# Antibody replacements at the GpW interface

The target is the GpW protein from Hyphomicrobiales.

Target sequence: MSVDWTNPCARAAALRTAYFELLSGAGEVSIRHRSGETDREVSFAASDLGRLRQEMQSAEDACLVVSGRAPIRRRGSISAGRM

Starting antibody Fv, numbered sequentially along each chain: VH: EVQLVESGGGLIQPGGSLRLSCAASGLIIGFYLMSWVRQAPGKGLEWVSVIIDESKIHYADSVKGRFTISRDNSKNTLYLQMNSLRAEDTAVYYCARIRISLDSWGQGTLVTVSS VL: DIQMTQSPSSLSASVGDRVTITCQASQDGITYLNWYQQKPGKAPKLLIYDISTLYTGVPSRFSGSGSGTDFTFTISSLQPEDIATYYCQQIRNYQITFGQGTRLEIK

Predicted starting complex, target first:
Amino acid sequence: MSVDWTNPCARAAALRTAYFELLSGAGEVSIRHRSGETDREVSFAASDLGRLRQEMQSAEDACLVVSGRAPIRRRGSISAGRM
Amino acid sequence: EVQLVESGGGLIQPGGSLRLSCAASGLIIGFYLMSWVRQAPGKGLEWVSVIIDESKIHYADSVKGRFTISRDNSKNTLYLQMNSLRAEDTAVYYCARIRISLDSWGQGTLVTVSS
Amino acid sequence: DIQMTQSPSSLSASVGDRVTITCQASQDGITYLNWYQQKPGKAPKLLIYDISTLYTGVPSRFSGSGSGTDFTFTISSLQPEDIATYYCQQIRNYQITFGQGTRLEIK
């Protein structure tokens, strides 16, 4: 089953699940996703945890925007990329 | 700003039941993994439960079968139904979000289970 | 389940001292470990995640390291506001486990 990658809320949910799977000890996780007619797969290994976290946060912000809410603002001056 | 506010704690006899609530503001509770963590007086932190989504829920062995985590996204509220309470369940119960890790916590609500 | 054992259980140190707390897992293969600070009467706060990454707003005097079963939390120069209990925490197979805590006091 592929995730609608054009829907930021669906994308955020899929990335959050993948993130928690890696946190729980999975060596690798994969998400099948679709953008229109294009079907793809993205995989994350344990070493990709930081990148996955950033993509998850970006999708969460985009989901809030389409839901009529402001994106989450990060506290701290130079640490925005480390959440 | 993210705020999590727990309520529903109190004094209850062994074998009783309580439902804890965690009202969220500044976050959409259904977008995140949510967890309950407890702390007995003078003791350390003990994880209780996590909800990933309504079909994917995990519990600590010490509470499995007695406690139920749930959430109502329309009220932006997380719940912990606690049944068959025991003296060893006496603790401050914290609600927490799992995003980076347990990175947003409420201030806790005290549950005391005593004869 | 994996047990997390912290050492020491408590310690006293002077302002400016380097403080080191260790956390040992009962099983190998821990790849994700976090550190929390809890001040008296307050909820815990996340300090360090993924072994060594500082959470937003956490002062640089805090650091973490380690691998396998042995993990270390360090305060490079202890400040008065660092009086707290510190917890390590891991996750495996959807089970979240905290260490028993290390109480830190200022002499």
């Amino acid at each position: 089953m592929s995730v609608d990658w054009t829907n930021p809320c669906a994308r955020a949910a899929a990335l959050r699940t993948a993130y928690f799977e890696l946190l729980s000890g999975a060596g690798e996780v994969s998400i099948r996703h679709r953008s229109g007619e294009t079907d793809r797969e993205v995989s994350f290994a344990a070493s990709d945890l930081g990148r996955l976290r950033q993509e998850m946060q970006s999708a969460e912000d985009a989901c809030l925007v389409v839901s009529g809410r402001a994106p989450i603002r990060r506290r701290g001056s130079i640490s925005a990329g480390r959440m | 700003e993210v705020q999590l506010v727990e309520s529903g704690g109190g004094l209850i006899q062994p074998g009783g039941s309580l439902r804890l609530s965690c009202a969220a503001s500044g976050l959409i509770i259904g977008f995140y993994l949510m967890s309950w963590v407890r702390q007995a007086p003078g003791k350390g932190l003990e994880w209780v439960s996590v909800i990933i989504d309504e079909s994917k829920i995990h519990y600590a062995d010490s509470v499995k079968g007695r406690f139920t985590i749930s959430r109502d996204n329309s009220k932006n509220t997380l719940y912990l139904q606690m049944n068959s309470l025991r003296a060893e369940d006496t603790a401050v119960y914290y609600c927490a979000r799992i995003r980076i890790s347990l990175d947003s916590w409420g201030q806790g609500t005290l549950v005391t289970v005593s004869s | 389940d994996i047990q997390m054992t912290q050492s020491p259980s408590s310690l006293s140190a002077s302002v400016g001292d380097r403080v080191t707390i260790t956390c040992q897992a009962s099983q190998d293969g821990i790849t994700y470990l976090n550190w929390y600070q809890q001040k008296p009467g307050k909820a815990p706060k996340l300090l360090i995640y993924d072994i060594s990454t500082l959470y937003t707003g956490v002062p640089s005097r805090f650091s973490g390291s380690g691998s396998g079963t042995d993990f270390t939390f360090t305060i490079s120069s202890l400040q008065p506001e660092d009086i707290a209990t510190y917890y390590c925490q891991q996750i495996r197979n959807y089970q979240i486990t905290f260490g028993q805590g290390t109480r830190l006091e200022i002499k």

All structures and binding effects here are computed predictions, not measurements.

## Round 1

Heavy-chain Ile100 rests against target Arg53 and hydrogen-bonds through its backbone to Tyr19. Light-chain Tyr94 touches target Phe20, Glu21 and Ser24, hydrogen-bonding to Glu21. With heavy-chain p.Ile100Leu and light-chain p.Tyr94Leu, is the binder predicted to become less sticky?

Yes, less sticky in the model, so the starting design stays. Both leucines keep the packing, and heavy-chain Ile52 reaches target Thr17, but both hydrogen bonds disappear. Their combined loss may explain the decline.

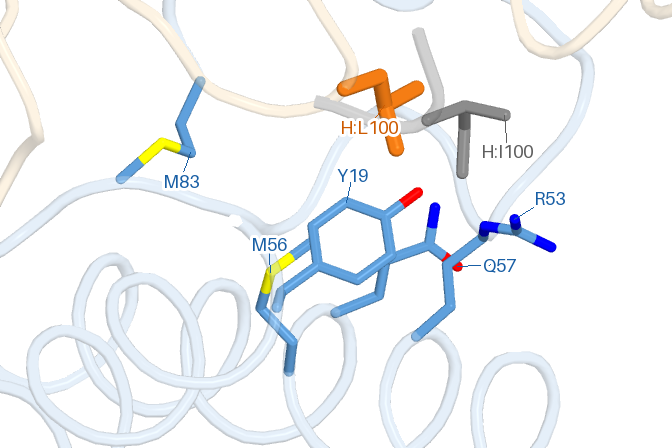
Heavy-chain p.Ile100Leu, with the old side chain gray, the new one orange, and target residues including Tyr19 and Arg53 blue. The close-ups each come from a single predicted structure, whose polar contacts are dashed; the text follows the consensus of the predictions, so the two can differ.

## Round 2

Heavy-chain Arg99 forms a salt bridge with target Glu60, touches Gln57 and lies near the like-charged Arg74. Light-chain Thr53 has no stable contact. True or false: heavy-chain p.Ile52Phe, at a contact with target Phe20, together with heavy-chain p.Arg99His and light-chain p.Thr53Glu, would cost predicted binding?

False; predicted binding is about the same, and the replacements are not kept. Heavy-chain Phe52 touches target Thr17 and Phe20, and heavy-chain His99 hydrogen-bonds to target Glu60, perhaps standing in for the salt bridge. Light-chain Glu53 finds no partner, while light-chain Tyr94 loses its hydrogen bond.

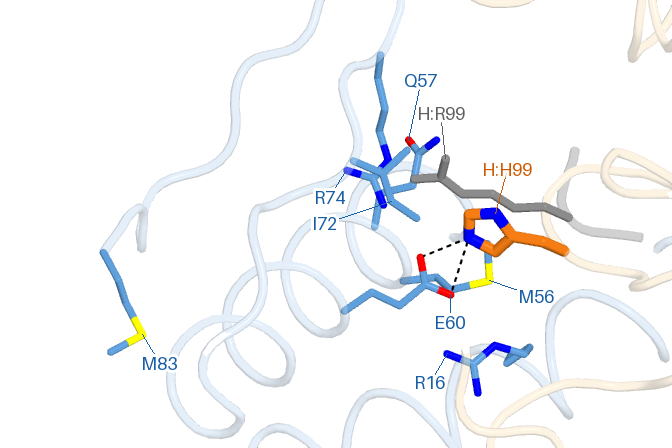
Heavy-chain p.Arg99His with target Gln57, Glu60 and Arg74.

## Round 3

Heavy-chain Tyr32 grazes target Arg16, Glu60 and Ile72, while heavy-chain Ile98 and light-chain Tyr94 both meet target Phe20. If we swap in heavy-chain p.Tyr32Lys and p.Ile98Pro with light-chain p.Tyr94Leu, does the modelled binder hold on any differently?

Yes, it loses much of its predicted hold, and the variant is dropped. The model cannot place it reliably, so its contacts are unknown. Altering two neighbours of target Phe20 may disrupt the packing around that ring.

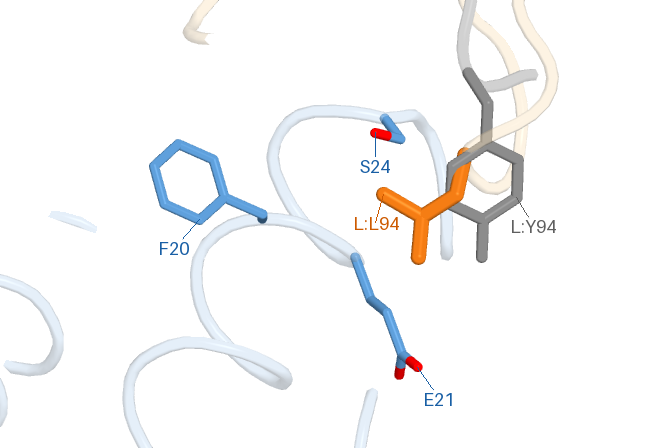
Light-chain p.Tyr94Leu with target Phe20, Glu21 and Ser24.

## Round 4

Heavy-chain Leu33 lies against target Arg16 and Phe20, and light-chain Ile91 against target Phe20, Leu23 and Ser24. Do heavy-chain p.Leu33Gln and light-chain p.Ile91His weaken or strengthen the predicted association?

They weaken it greatly in the model and are discarded. No dependable binding arrangement emerges. Both put polar groups against a largely hydrophobic patch, where shedding water without gaining hydrogen bonds would probably be costly.

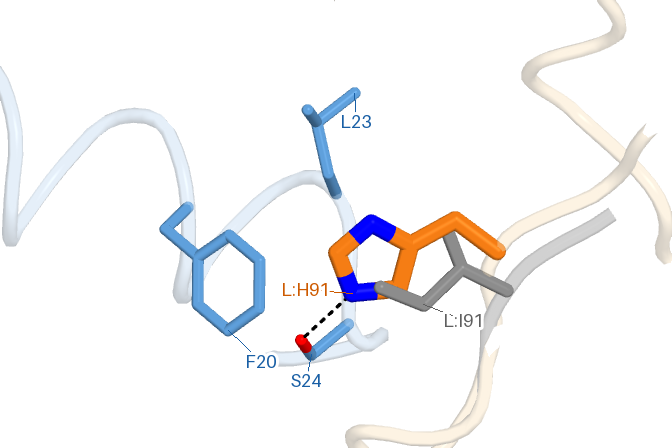
Light-chain p.Ile91His with target Phe20, Leu23 and Ser24.

## Round 5

Heavy-chain Leu33 and light-chain Tyr94 contact target Phe20, while heavy-chain Ile100 meets target Tyr19 and Arg53. With heavy-chain p.Leu33Tyr and p.Ile100Val plus light-chain p.Tyr94Asp, should we expect a less sticky binder?

Yes, it is predicted to be far less sticky, and the starting design stands. The variant's position on the target is uncertain. The new tyrosine may crowd target Phe20, and the aspartate may repel target Glu21.

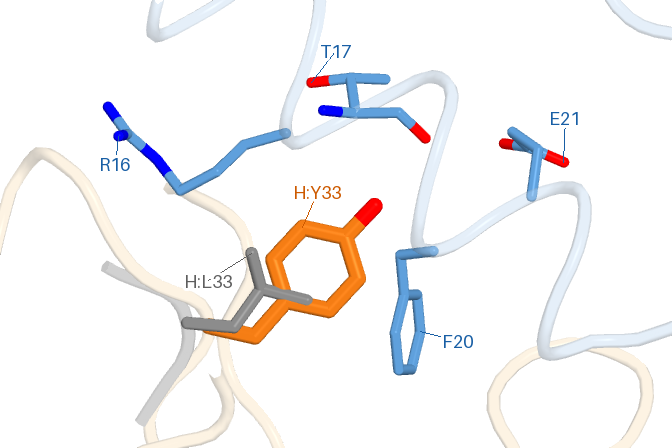
Heavy-chain p.Leu33Tyr with target Arg16, Thr17, Phe20 and Glu21.

## Round 6

Light-chain Asn93, in CDR-L3, shares a backbone-to-backbone hydrogen bond with target Ser24. True or false: light-chain p.Asn93Gln would cost some computed binding?

False; computed binding is retained, though the replacement is not adopted. Glutamine makes the same bond. Because only backbone atoms are involved, a slightly longer side chain probably matters little.

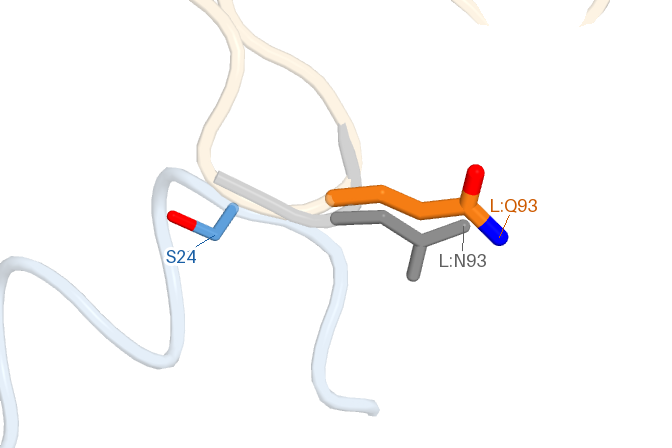
Light-chain p.Asn93Gln with target Ser24.

## Round 7

Heavy-chain Arg99, in CDR-H3, pairs with target Glu60 and leans on Gln57. If we swap in heavy-chain p.Arg99Val, does the predicted hold change?

Yes, the modelled binder loses hold, so arginine stays. The binder shifts, valine's backbone hydrogen-bonds to target Tyr19, and light-chain Tyr94 loses its bond to target Glu21. That bond also vanishes in round 2 without a net penalty, so the likelier cause is losing target Glu60, which arginine and histidine both engage.

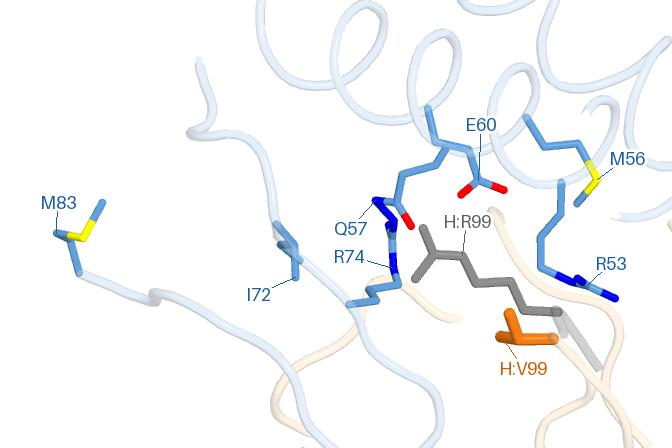
Heavy-chain p.Arg99Val with target Gln57, Glu60 and Arg74.

## Round 8

Light-chain Tyr32 covers target Leu23 and Leu49, light-chain Leu54 has no lasting contact, and light-chain Tyr94 meets target Phe20, Glu21 and Ser24. Do light-chain p.Tyr32Asp, p.Leu54Gln and p.Tyr94Ile weaken or strengthen the modelled association?

They are predicted to weaken it and are set aside. Light-chain Asp32 keeps target Leu23 and hydrogen-bonds to Tyr19 but loses Leu49. Light-chain Ile94 loses target Glu21, and the glutamine stays unengaged. The smaller side chains probably cover this surface less well than the two rings.

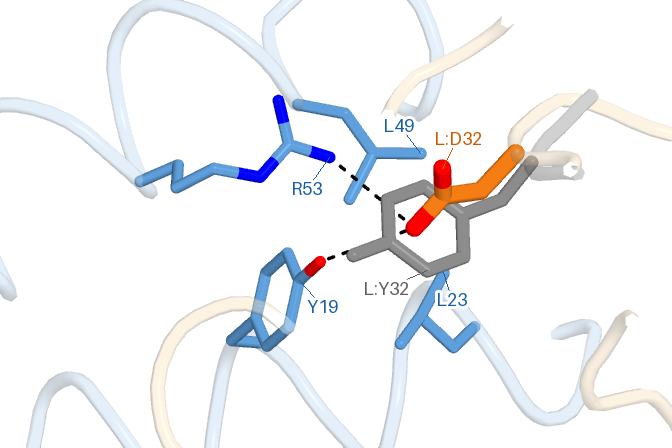
Light-chain p.Tyr32Asp with target Tyr19, Leu23 and Leu49.

## Round 9

Light-chain Tyr49, in the framework, touches target Arg53; light-chain Thr53 has no regular partner; and light-chain Ile91 sits on target Phe20, Leu23 and Ser24. With light-chain p.Tyr49Ile, p.Thr53Ser and p.Ile91Lys, does the modelled binder become less sticky?

Yes, far less sticky by prediction, and none is carried forward. There is no trustworthy complex to inspect. Burying lysine's charge against hydrophobic residues is a plausible cause, though the other replacements may contribute.

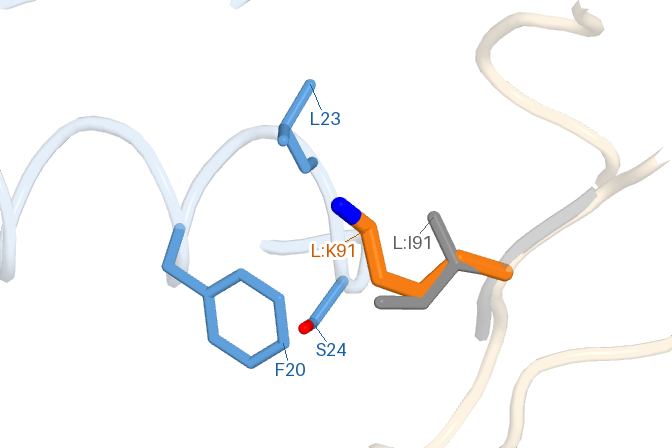
Light-chain p.Ile91Lys with target Phe20, Leu23 and Ser24.

## Round 10

Heavy-chain Ile28, in CDR-H1, rests on Arg69 in a target loop. True or false: heavy-chain p.Ile28Thr would cost predicted binding?

False; the variant gains predicted binding and becomes the best design so far. Threonine makes no persistent target contact, so the contacts do not explain the gain.

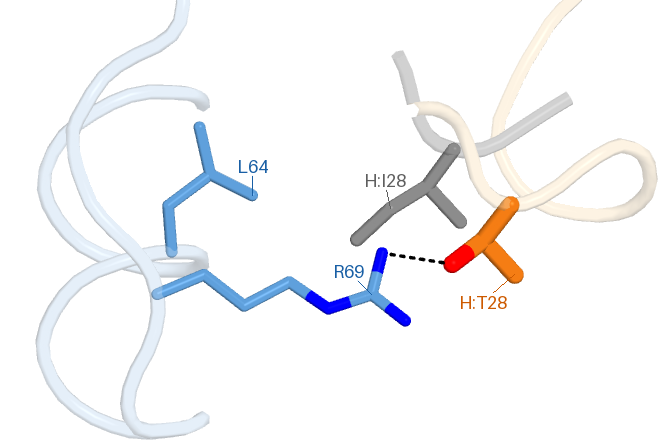
Heavy-chain p.Ile28Thr with target Leu64 and Arg69.

## Round 11

Heavy-chain Leu33 touches target Arg16 and Phe20. Light-chain Tyr32 now hydrogen-bonds to target Tyr19 and touches Leu23, while light-chain Tyr55 has no stable contact. If we swap in heavy-chain p.Leu33Met with light-chain p.Tyr32Trp and p.Tyr55Leu, is the computed hold any different?

Yes, the computed hold loosens, and the round 10 design stays. The binder shifts, with methionine keeping only target Phe20, tryptophan keeping only target Leu23, and the new leucine unengaged. Losing the target Arg16 contact and the Tyr19 bond may be responsible.

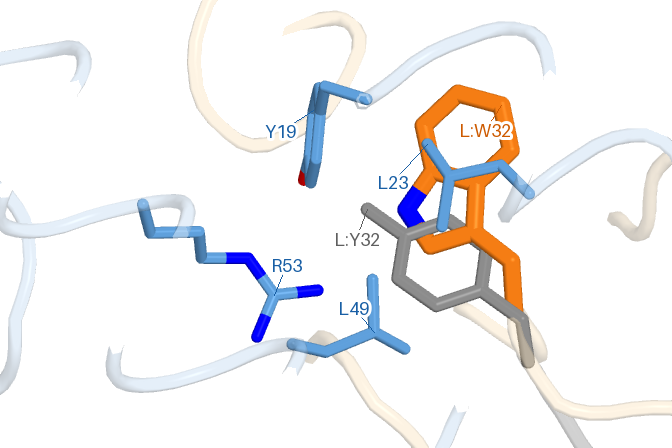
Light-chain p.Tyr32Trp with target Tyr19, Leu23 and Leu49.

## Round 12

Heavy-chain Ile98 contacts target Phe20, heavy-chain Ile100 engages target Tyr19 and Arg53, and light-chain Tyr55 lacks a steady partner. Do heavy-chain p.Ile98Thr and p.Ile100Arg with light-chain p.Tyr55Phe weaken or strengthen the expected association?

They sharply weaken the predicted association and are dropped. The model settles on no convincing placement. Threonine may offer target Phe20 too little hydrophobic surface, and arginine may repel target Arg53.

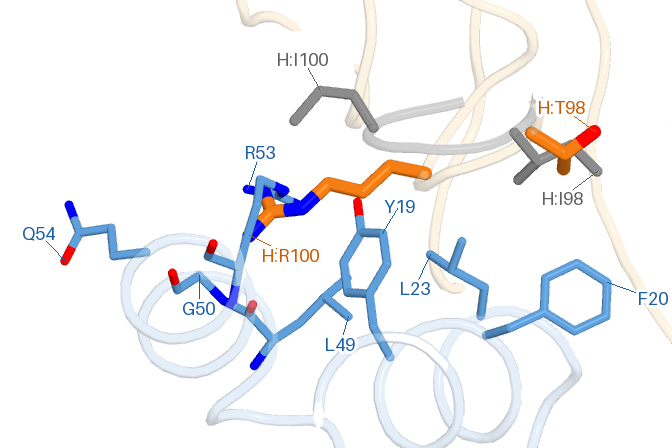
Heavy-chain p.Ile100Arg and p.Ile98Thr with target Tyr19, Phe20 and Arg53.

## Round 13

Heavy-chain Thr28 has no lasting contact, heavy-chain Tyr32 now presses on target Arg16, and heavy-chain Ile100 meets target Tyr19 and Arg53. With heavy-chain p.Thr28Ile, p.Tyr32Ser and p.Ile100Pro, is the binder predicted to become less sticky?

No, it becomes stickier in the model and is the best design so far. The binder shifts, and the restored isoleucine meets target Leu64 and Ile72. Serine only brushes target Arg16, while proline keeps the backbone bond to target Tyr19 and the Arg53 contact. Heavy-chain Phe31 trades target Ala12 and its Arg16 bond for Leu64, and heavy-chain Lys56 trades its salt bridge with target Glu21 for contact with Thr17. Proline may stiffen CDR-H3 in a useful shape, but no replacement can be credited alone.

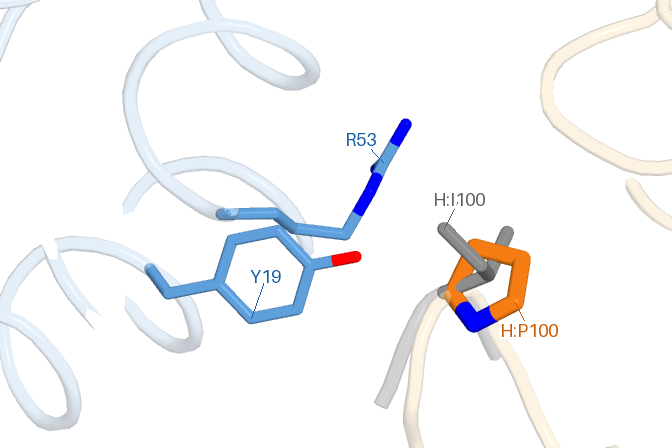
Heavy-chain p.Ile100Pro with target Tyr19 and Arg53.

## Round 14

Heavy-chain Gly26 skims target Ile72, and light-chain Ile91 lies on target Phe20, Leu23 and Ser24. True or false: heavy-chain p.Gly26Arg and light-chain p.Ile91Val would cost modelled binding?

True, much predicted binding is lost, and neither is kept. The contacts do not explain it: both positions keep their partners, heavy-chain Ile52 gains target Thr17, and light-chain Tyr49 gains target Arg53. Valine may fill its space less snugly, or CDR-H1 may need glycine's backbone freedom.

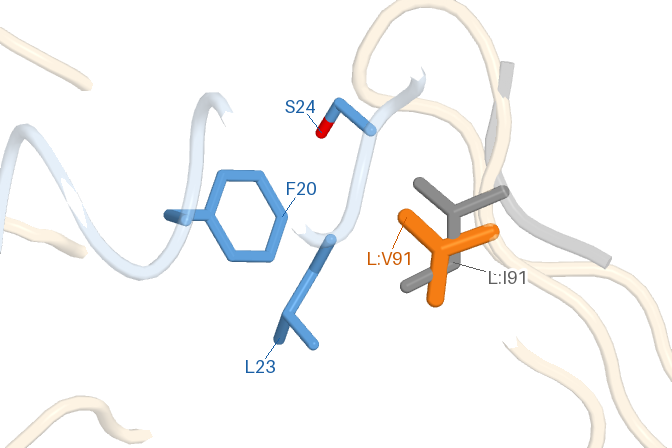
Light-chain p.Ile91Val with target Phe20, Leu23 and Ser24.

## Round 15

Heavy-chain Pro100 touches target Arg53 and bonds through its backbone to Tyr19. If we swap in heavy-chain p.Pro100Phe, does the modelled binder hold on differently?

Yes, its predicted hold weakens, so proline stays. Phenylalanine keeps both contacts, but the binder shifts. This suggests that loop shape or compactness matters more here than added hydrophobic bulk.

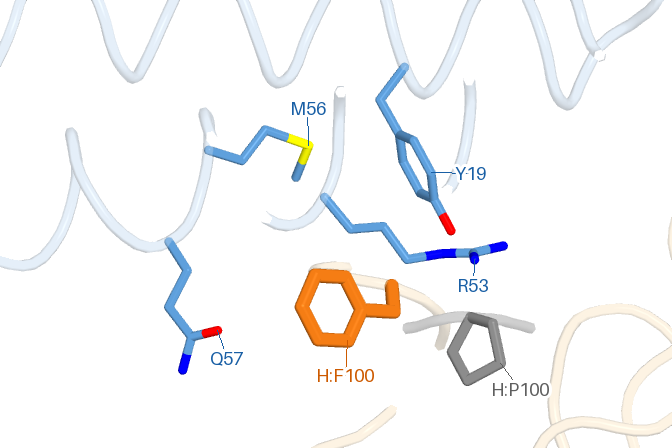
Heavy-chain p.Pro100Phe with target Tyr19, Arg53, Met56 and Gln57.

## Round 16

Heavy-chain Ser32 grazes target Arg16, and heavy-chain Ile52, in CDR-H2, touches target Phe20. Do heavy-chain p.Ser32Asn and p.Ile52Val weaken or strengthen the predicted association?

They strengthen it in the model, and both are kept. Asparagine still only brushes target Arg16, while valine contacts both Arg16 and Phe20. Heavy-chain Phe31 regains its backbone bond to target Arg16, and heavy-chain Leu33 adds target Tyr19. The pair may let these loops settle closer to the target helix.

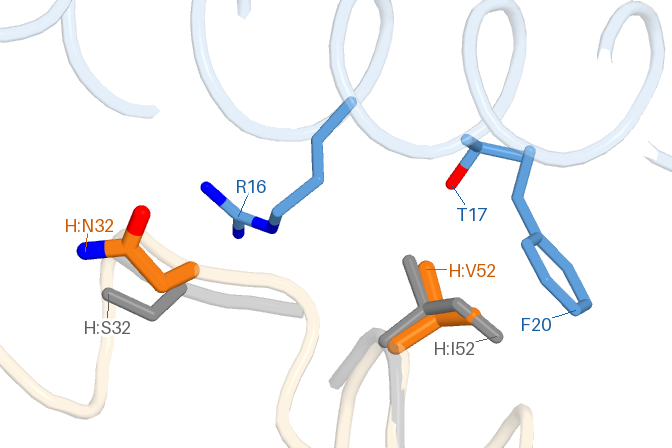
Heavy-chain p.Ile52Val and p.Ser32Asn with target Arg16, Thr17 and Phe20.

## What does this target want from a binder?

The round 16 design is the best overall, with a confidently modelled interface and far better predicted binding than the start. Its net replacements are heavy-chain p.Tyr32Asn, p.Ile52Val and p.Ile100Pro.

Final sequence: VH: EVQLVESGGGLIQPGGSLRLSCAASGLIIGFNLMSWVRQAPGKGLEWVSVIVDESKIHYADSVKGRFTISRDNSKNTLYLQMNSLRAEDTAVYYCARIRPSLDSWGQGTLVTVSS VL: DIQMTQSPSSLSASVGDRVTITCQASQDGITYLNWYQQKPGKAPKLLIYDISTLYTGVPSRFSGSGSGTDFTFTISSLQPEDIATYYCQQIRNYQITFGQGTRLEIK

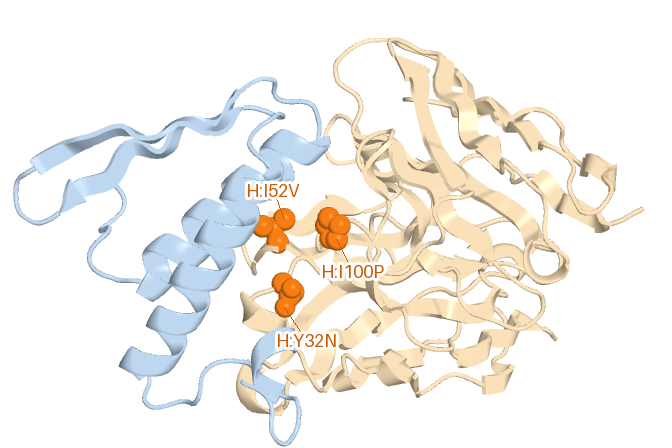
The final complex, with the target pale blue, the binder pale orange and side chains that differ from the start as orange spheres.

The predictions favor a hydrophobic cradle around target Phe20 and Leu23. It is built from aliphatic side chains at heavy-chain Leu33, Val50 and Val52 and light-chain Ile91, with aromatic rings at light-chain Tyr32 and Tyr94. Heavy-chain Ile28 and Phe31 extend the packing to target Leu64.

Around that core, they favor a charged or hydrogen-bonding partner for target Glu60 at heavy-chain position 99, and a compact proline at heavy-chain position 100. Backbone hydrogen bonds tie heavy-chain Phe31, heavy-chain Pro100 and light-chain Asn93 to target Arg16, Tyr19 and Ser24, respectively.

They disfavor valine at heavy-chain position 99 and phenylalanine at position 100, each tested alone. Combined replacements also argue, less directly, against putting polar or charged groups in the cradle, removing its tyrosines, or disturbing heavy-chain Ile98 or light-chain Ile91.